Biochemist: What is the target, and what is the starting design?

Structural biologist: The target is an ECF sigma factor, possibly just one domain of it: MPMNTKSCTGSKHPGVRKLQRLLNSRRRMKDIESHLQRLEVEAQDERSSTPEQQLNLNTAQRDLNNEFRTLSKERYELWTLICKMPNDIERTFLENRYYFGMSMKEVIEDMNYSEAQIYNIQRNAVKSFCQVFSKNK

The starting design is a 71-residue minibinder: MRDVLRIHRESEERVRRKIRSLNFEDFRRLILSLGIPPDVDFDEEDEDVYIVIEAIFRIYRRYKREERRRR

The two are predicted to dock like this:
């Protein structure tokens, strides 16, 4: 029976928290992109072009771009820790699951392993990442 | 400072053909080389490199997903 992330490593493991942060930042970055797209359209709409409205729009765009930039740097740093793991299959799993945010169903379809094999890979990958994280803090 | 959407569009145009054929190990090496700060200059390009890296990952993932579907 495959172990879930909570069962295997618990919420008190710093490495697990970092992997969850990597996944959460993926979602936030997608939300930022969507928001920036809406603001880009609004910026081209002359009907809402008071100086105050333009200032507010520019401020929102700047803040979202800066947040995206900060998240991008944090994600790259965590990805470099994944790259230090010795097992290629486990690295690929973490990249797919946490960096790219693929669901377990999508990962199973992508990696051409059985469901049971993927859950075993997940357990071992998370354990290996936690060891790398502890050695590189 | 350039905005994220413009950087994404520009990055997709520049890198599309170059990264298409890389296996994942060569892709990892390419990305690691891009994230190392240059000795000389930390202006706007230093902060934007991580956004470019995110765009390159996105493009690479798209191509590998498409490649898998054709097979």
């Amino acid at each position: 029976m495959p172990m879930n992330t909570k069962s295997c490593t618990g919420s008190k493991h710093p490495g697990v928290r970092k992997l969850q942060r990597l996944l959460n930042s993926r979602r936030r970055m997608k939300d930022i992109e969507s928001h920036l797209q809406r603001l880009e359209v609004e910026a081209q709409d002359e009907r809402s072009s008071t100086p105050e409205q333009q200032l507010n729009l520019n401020t929102a765009q700047r803040d979202l771009n800066n947040e995206f930039r900060t998240l991008s740097k944090e994600r790259y740093e965590l990805w470099t820790l994944i790259c230090k793991m010795p097992n290629d299959i486990e690295r690929t799993f973490l990249e797919n699951r946490y960096y790219f945010g693929m669901s377990m169903k999508e990962v199973i379809e992508d990696m051409n392993y059985s469901e049971a094999q993927i859950y075993n890979i997940q357990r071992n990958a998370v354990k290996s990442f936690c060891q790398v994280f502890s050695k590189n803090k | 400072m350039r905005d994220v959407l413009r950087i994404h569009r520009e990055s997709e145009e520049r890198v599309r053909r170059k990264i298409r054929s890389l296996n994942f190990e060569d892709f990892r090496r390419l990305i690691l080389s891009l994230g190392i700060p240059p000795d000389v200059d930390f202006d706007e390009e230093d902060e934007d490199v991580y956004i470019v890296i995110e765009a390159i990952f996105r493009i690479y993932r798209r191509y590998k997903r498409e490649e898998r579907r054709r097979r």

Every structure and binding outcome here comes from prediction, with nothing measured. The binder's first helix lies against target Leu36, Glu40 and Phe68, and its second meets target Trp79 and Glu95. Its third runs past target Arg69, Tyr76 and Phe100.

Biochemist: What does E54F do?

Structural biologist: Predicted binding is far weaker. Binder Glu54, in the third helix, lies against target Met29, forms a salt bridge with Arg75 and hydrogen-bonds to Tyr99. Phenylalanine has no polar group to offer here, which may matter, but the mutant cannot be placed reliably, so the cause is uncertain.

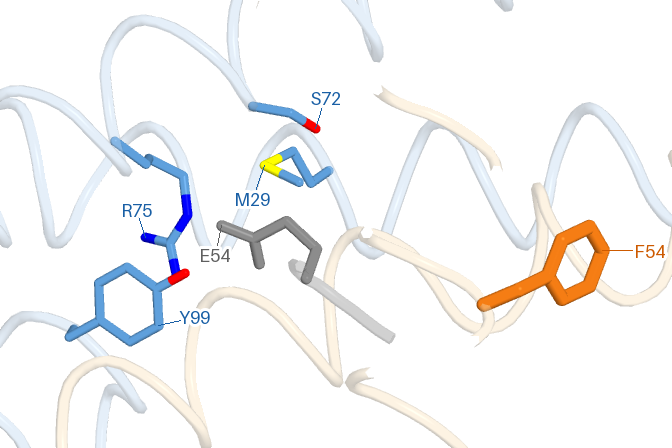
E54F laid onto the earlier design's pose near target Met29, Arg75 and Tyr99, with the old side chain gray, the new one orange and target residues blue. Here and below, any dashes link polar atoms that lie close in one sampled model; the description keeps to bonds found in a majority of the models.

Biochemist: And I51V, in the same helix?

Structural biologist: Computed binding is about the same, and the working design keeps Ile51. Both side chains rest against target Phe68 and Arg69, so a shorter branched residue seems to serve equally well.

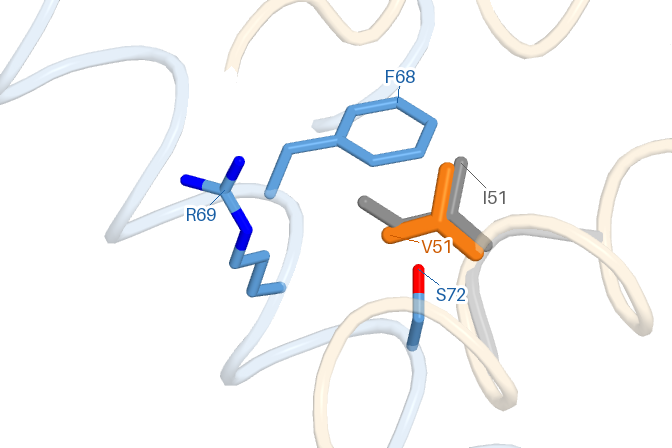
I51V beside target Phe68, Arg69 and Ser72.

Biochemist: What about V4Y+R28Q?

Structural biologist: That mutant is predicted to bind much more weakly, and its position on the target is unclear. Binder Val4, in the first helix, touches target Asn65 and Phe68. Binder Arg28, in the second, lies on target Trp79, pairs with Asp88 and Glu95, and hydrogen-bonds to Thr92. Tyrosine may crowd the first site, and glutamine cannot form salt bridges at the second, but their effects cannot be separated.

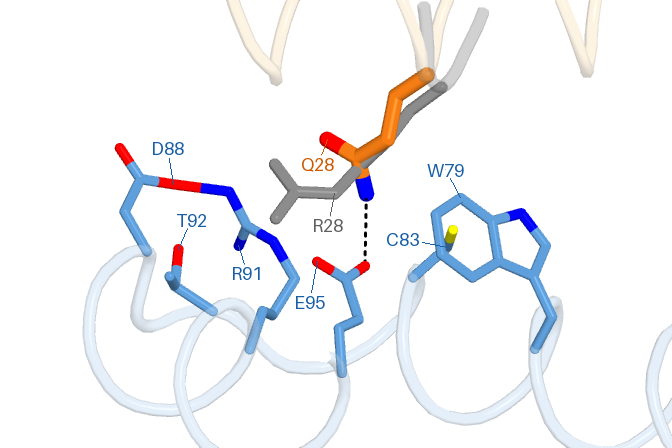
R28Q with target Trp79, Asp88, Thr92 and Glu95.

Biochemist: How does R9H+I31W fare?

Structural biologist: Predicted affinity is far lower, with no dependable model of the complex. Binder Arg9 forms a salt bridge from the first helix to target Glu40, and binder Ile31 sits against target Trp79 from the second. Histidine is shorter and mostly neutral, while tryptophan is much bulkier. Either could be responsible.

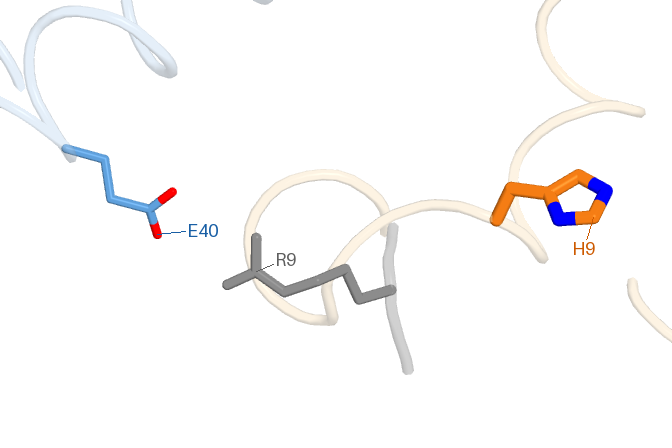
R9H laid onto the earlier design's pose near target Glu40.

Biochemist: What happens with Y50R?

Structural biologist: Computed binding goes down sharply, and the placement becomes uncertain. Binder Tyr50, in the third helix, covers target Ser72, Lys73 and Tyr76. Arginine probably loses the fit of that flat ring while bringing positive charge close to target Lys73.

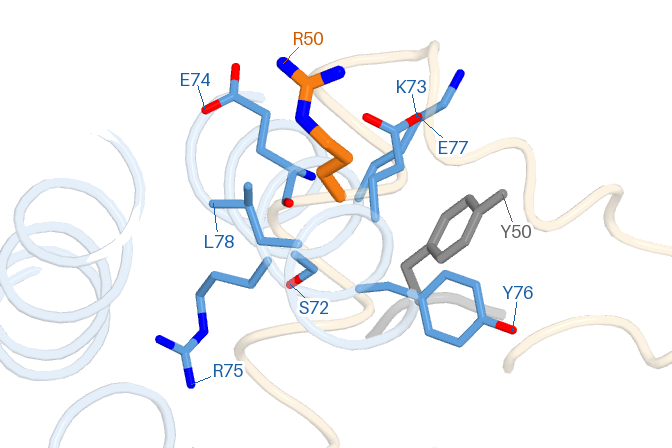
Y50R laid onto the earlier design's pose near target Ser72, Lys73 and Tyr76.

Biochemist: And I31R?

Structural biologist: It is inferior by the score, and no trustworthy arrangement emerges. Binder Ile31 gives target Trp79 a compact, nonpolar partner, and a long charged chain may fit that spot poorly.

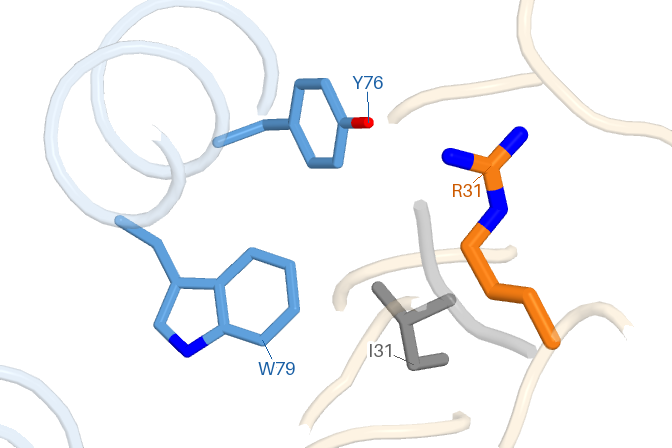
I31R laid onto the earlier design's pose near target Tyr76 and Trp79.

Biochemist: What does I51M give?

Structural biologist: Predicted binding is weaker, and the new contacts are too uncertain to read. Methionine is nonpolar too, but flexible and unbranched. Since valine is tolerated, I infer that the patch at target Phe68 and Arg69 prefers a compact, branched shape.

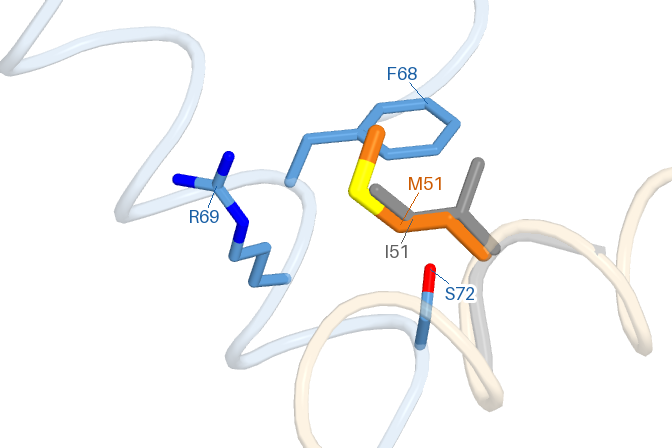
I51M beside target Phe68, Arg69 and Ser72.

Biochemist: What about F24Q+E54Y?

Structural biologist: This mutant is predicted to bind more tightly and becomes the working design. In the second helix, binder Phe24 simply leans on target Glu95, whereas Gln24 hydrogen-bonds to Glu95 and Asn96, a plausible match for that polar patch. Binder Tyr54 gives up glutamate's bonds to target Arg75 and Tyr99 and lies against Met29 and Phe68. Elsewhere, binder Glu47 leaves target Arg69, and binder Arg68 loses its salt bridge to target Asp110.

So position 54 can do without a charge in this setting. The contrast with E54F could reflect tyrosine's hydroxyl or help from Gln24, and neither mutation can be credited alone.

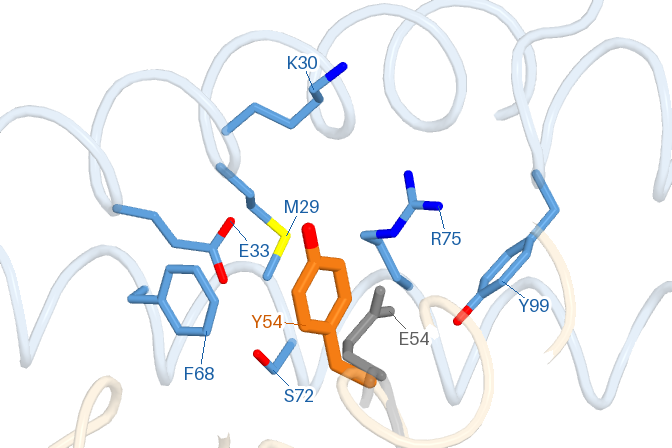
E54Y among target Met29, Phe68, Arg75 and Tyr99.

Biochemist: From there, what does V4A+I53L do?

Structural biologist: Predicted affinity falls a long way, and the binder has no reliable placement. Binder Val4 touches target Phe68, and binder Ile53, in the third helix, touches target Tyr76. Alanine shortens one side chain and leucine moves the other's branch point, so either might spoil the fit against a ring.

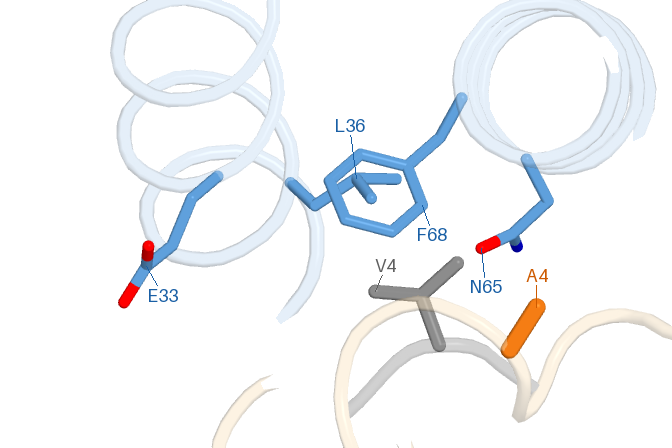
V4A near target Leu36, Asn65 and Phe68.

Biochemist: And R9K?

Structural biologist: It is far inferior by the score. In the working design, binder Arg9 only grazes target Glu40. Lys9 makes no lasting contact, and binder Met1 also leaves target Arg69. Arginine's longer reach may help, but these small changes do not explain so large a drop.

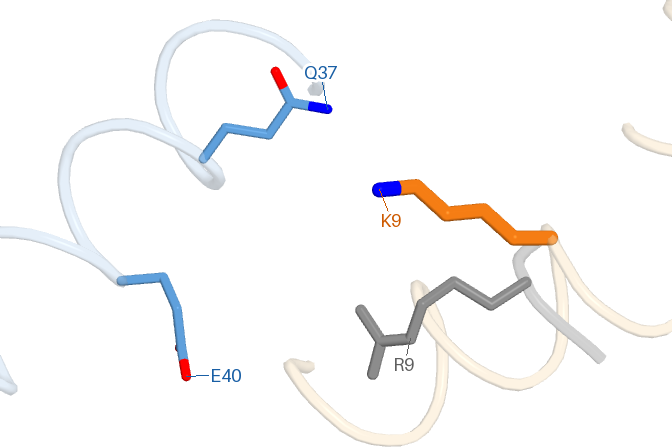
R9K near target Gln37 and Glu40.

Biochemist: How about the loop mutations D3E+I36K?

Structural biologist: Predicted binding is essentially unchanged, so neither is kept. Binder Asp3 brushes target Asn65, while Glu3 has no regular partner. Binder Ile36 rests on target Tyr76, which Lys36 only skims. The binder also shifts: its Met1 and Arg2 leave target Arg69 and its Val4 leaves target Phe68, while its Ile31 reaches target Tyr76 and its Arg68 pairs with target Asp110. The gains and losses may cancel.

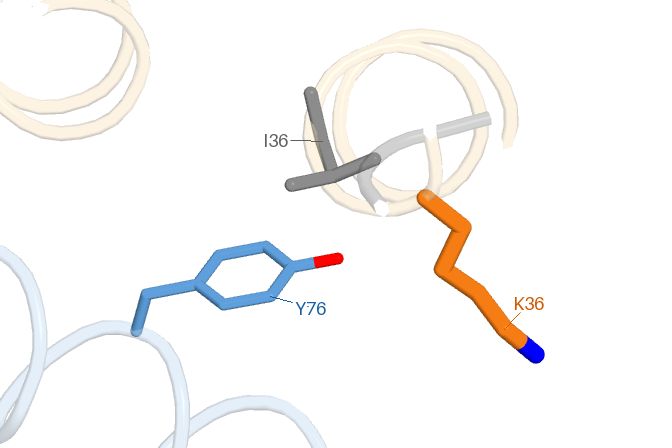
I36K beside target Tyr76.

Biochemist: What does L30F do?

Structural biologist: Computed binding goes up, and Phe30 joins the working design. Neither leucine nor phenylalanine at this second-helix position keeps in touch with the target, so the contacts do not explain the gain. The ring might steady the binder's own fold, but that is a guess.

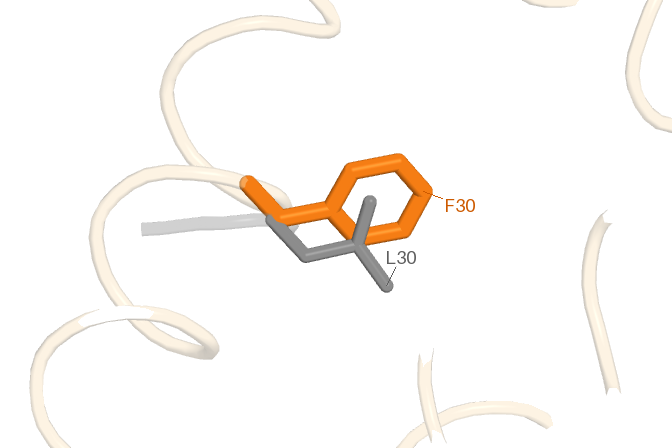
L30F, with no target residue close enough to be drawn.

Biochemist: And Y60W?

Structural biologist: Predicted affinity is higher, and this mutation is carried forward too. Binder Tyr60, in the third helix, has no consistent contact with the target, whereas Trp60 meets target Phe100. The larger ring system probably spans the gap and covers more nonpolar surface.

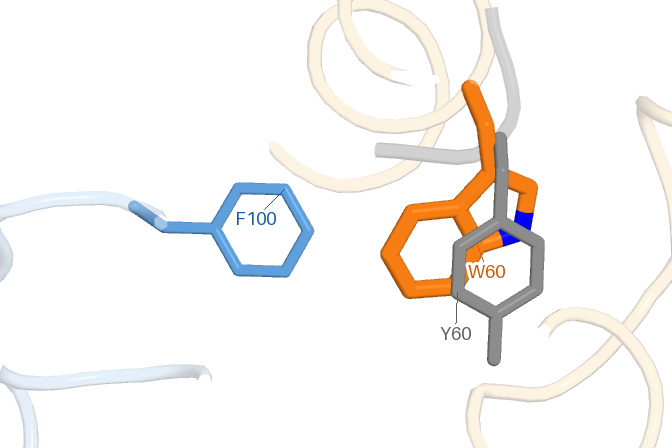
Y60W beside target Phe100.

Biochemist: What does I51V do in this background?

Structural biologist: Again it is about level by the score, and Ile51 stays. Binder Val51 keeps the contacts with target Phe68 and Arg69, so the extra carbon of isoleucine appears to add little.

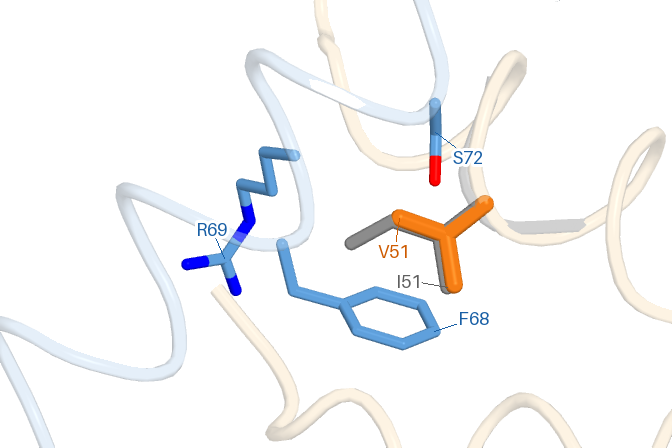
I51V with target Phe68, Arg69 and Ser72.

Biochemist: What about R68K?

Structural biologist: Computed binding hardly moves, and the mutation is not adopted. Binder Arg68, near the end of the third helix, now pairs with target Glu109, while Lys68 pairs with Asp110. Binder Glu25 also comes near the like-charged target Asp88. One salt bridge replaces another, suggesting that the acidic patch accepts either basic residue.

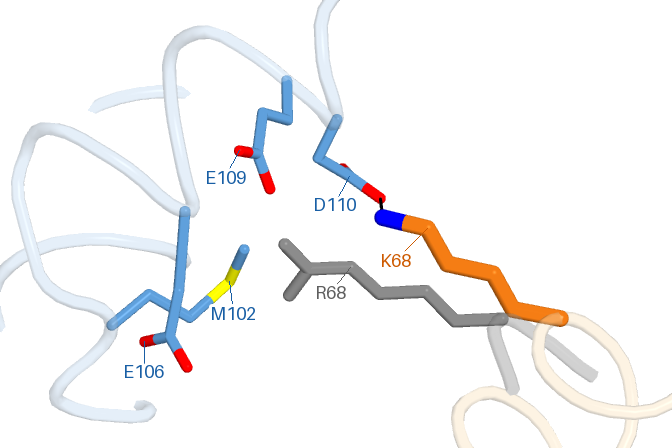
R68K near target Glu106, Glu109 and Asp110.

Biochemist: And G35K?

Structural biologist: Predicted affinity stays much the same, so Gly35 remains. Neither residue at this binder loop position holds on to the target. With lysine, binder Ile36 loses its backbone hydrogen bond to target Tyr76, and binder Pro38 leaves target Tyr76 and Glu77, apparently at little cost.

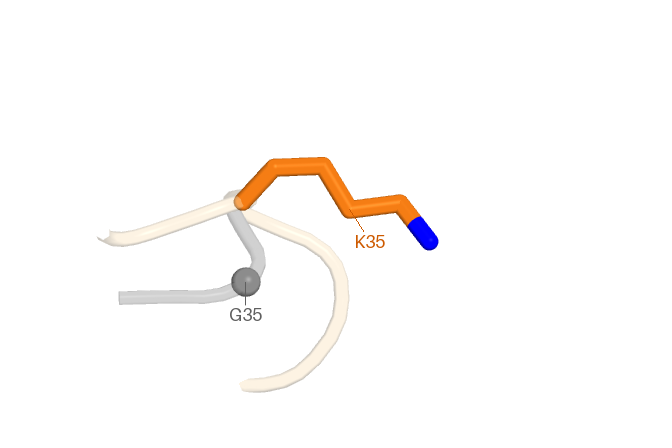
G35K, with no target residue close enough to be drawn.

Biochemist: Which design comes out best overall?

Structural biologist: The one carrying F24Q+L30F+E54Y+Y60W: MRDVLRIHRESEERVRRKIRSLNQEDFRRFILSLGIPPDVDFDEEDEDVYIVIYAIFRIWRRYKREERRRR

It is predicted to bind far more tightly than the start, and its interface is modelled with confidence.

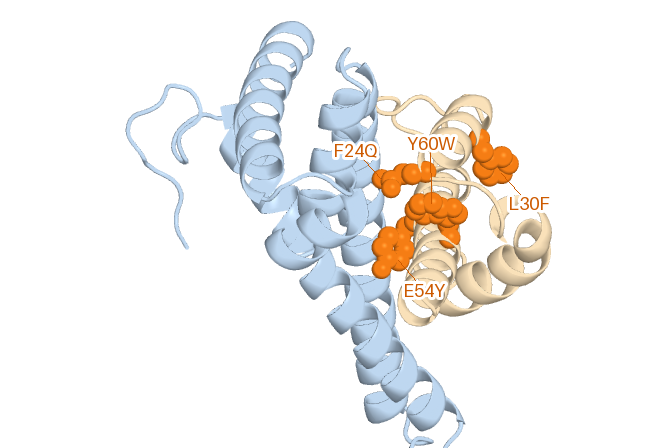
The final complex, with the target pale blue, the binder pale orange and the side chains that differ from the start as orange spheres.

Biochemist: So what does this target want from a binder?

Structural biologist: The predictions favor well-fitted nonpolar side chains against its aromatic residues. That means binder Tyr50 at target Tyr76, Ile31 at Trp79, isoleucine or valine at position 51 against Phe68, and Trp60 alongside Phe57 at Phe100. Binder Val4 and Ile53 belong to this surface too, though they change only in double mutants.

Around it, they favor arginine at binder position 9, facing target Glu40, while position 68 takes arginine or lysine. Binder Arg28 keeps its salt bridges to target Asp88 and Glu95, but is never tested alone. Binder Gln24, bonding to target Glu95 and Asn96, and Tyr54, against Met29 and Phe68, are favored as a pair. Binder Phe30 helps without a steady contact.

The substitutions to avoid, by these predictions, are arginine at binder position 31 or 50, methionine at 51, lysine at 9, and phenylalanine on its own at 54.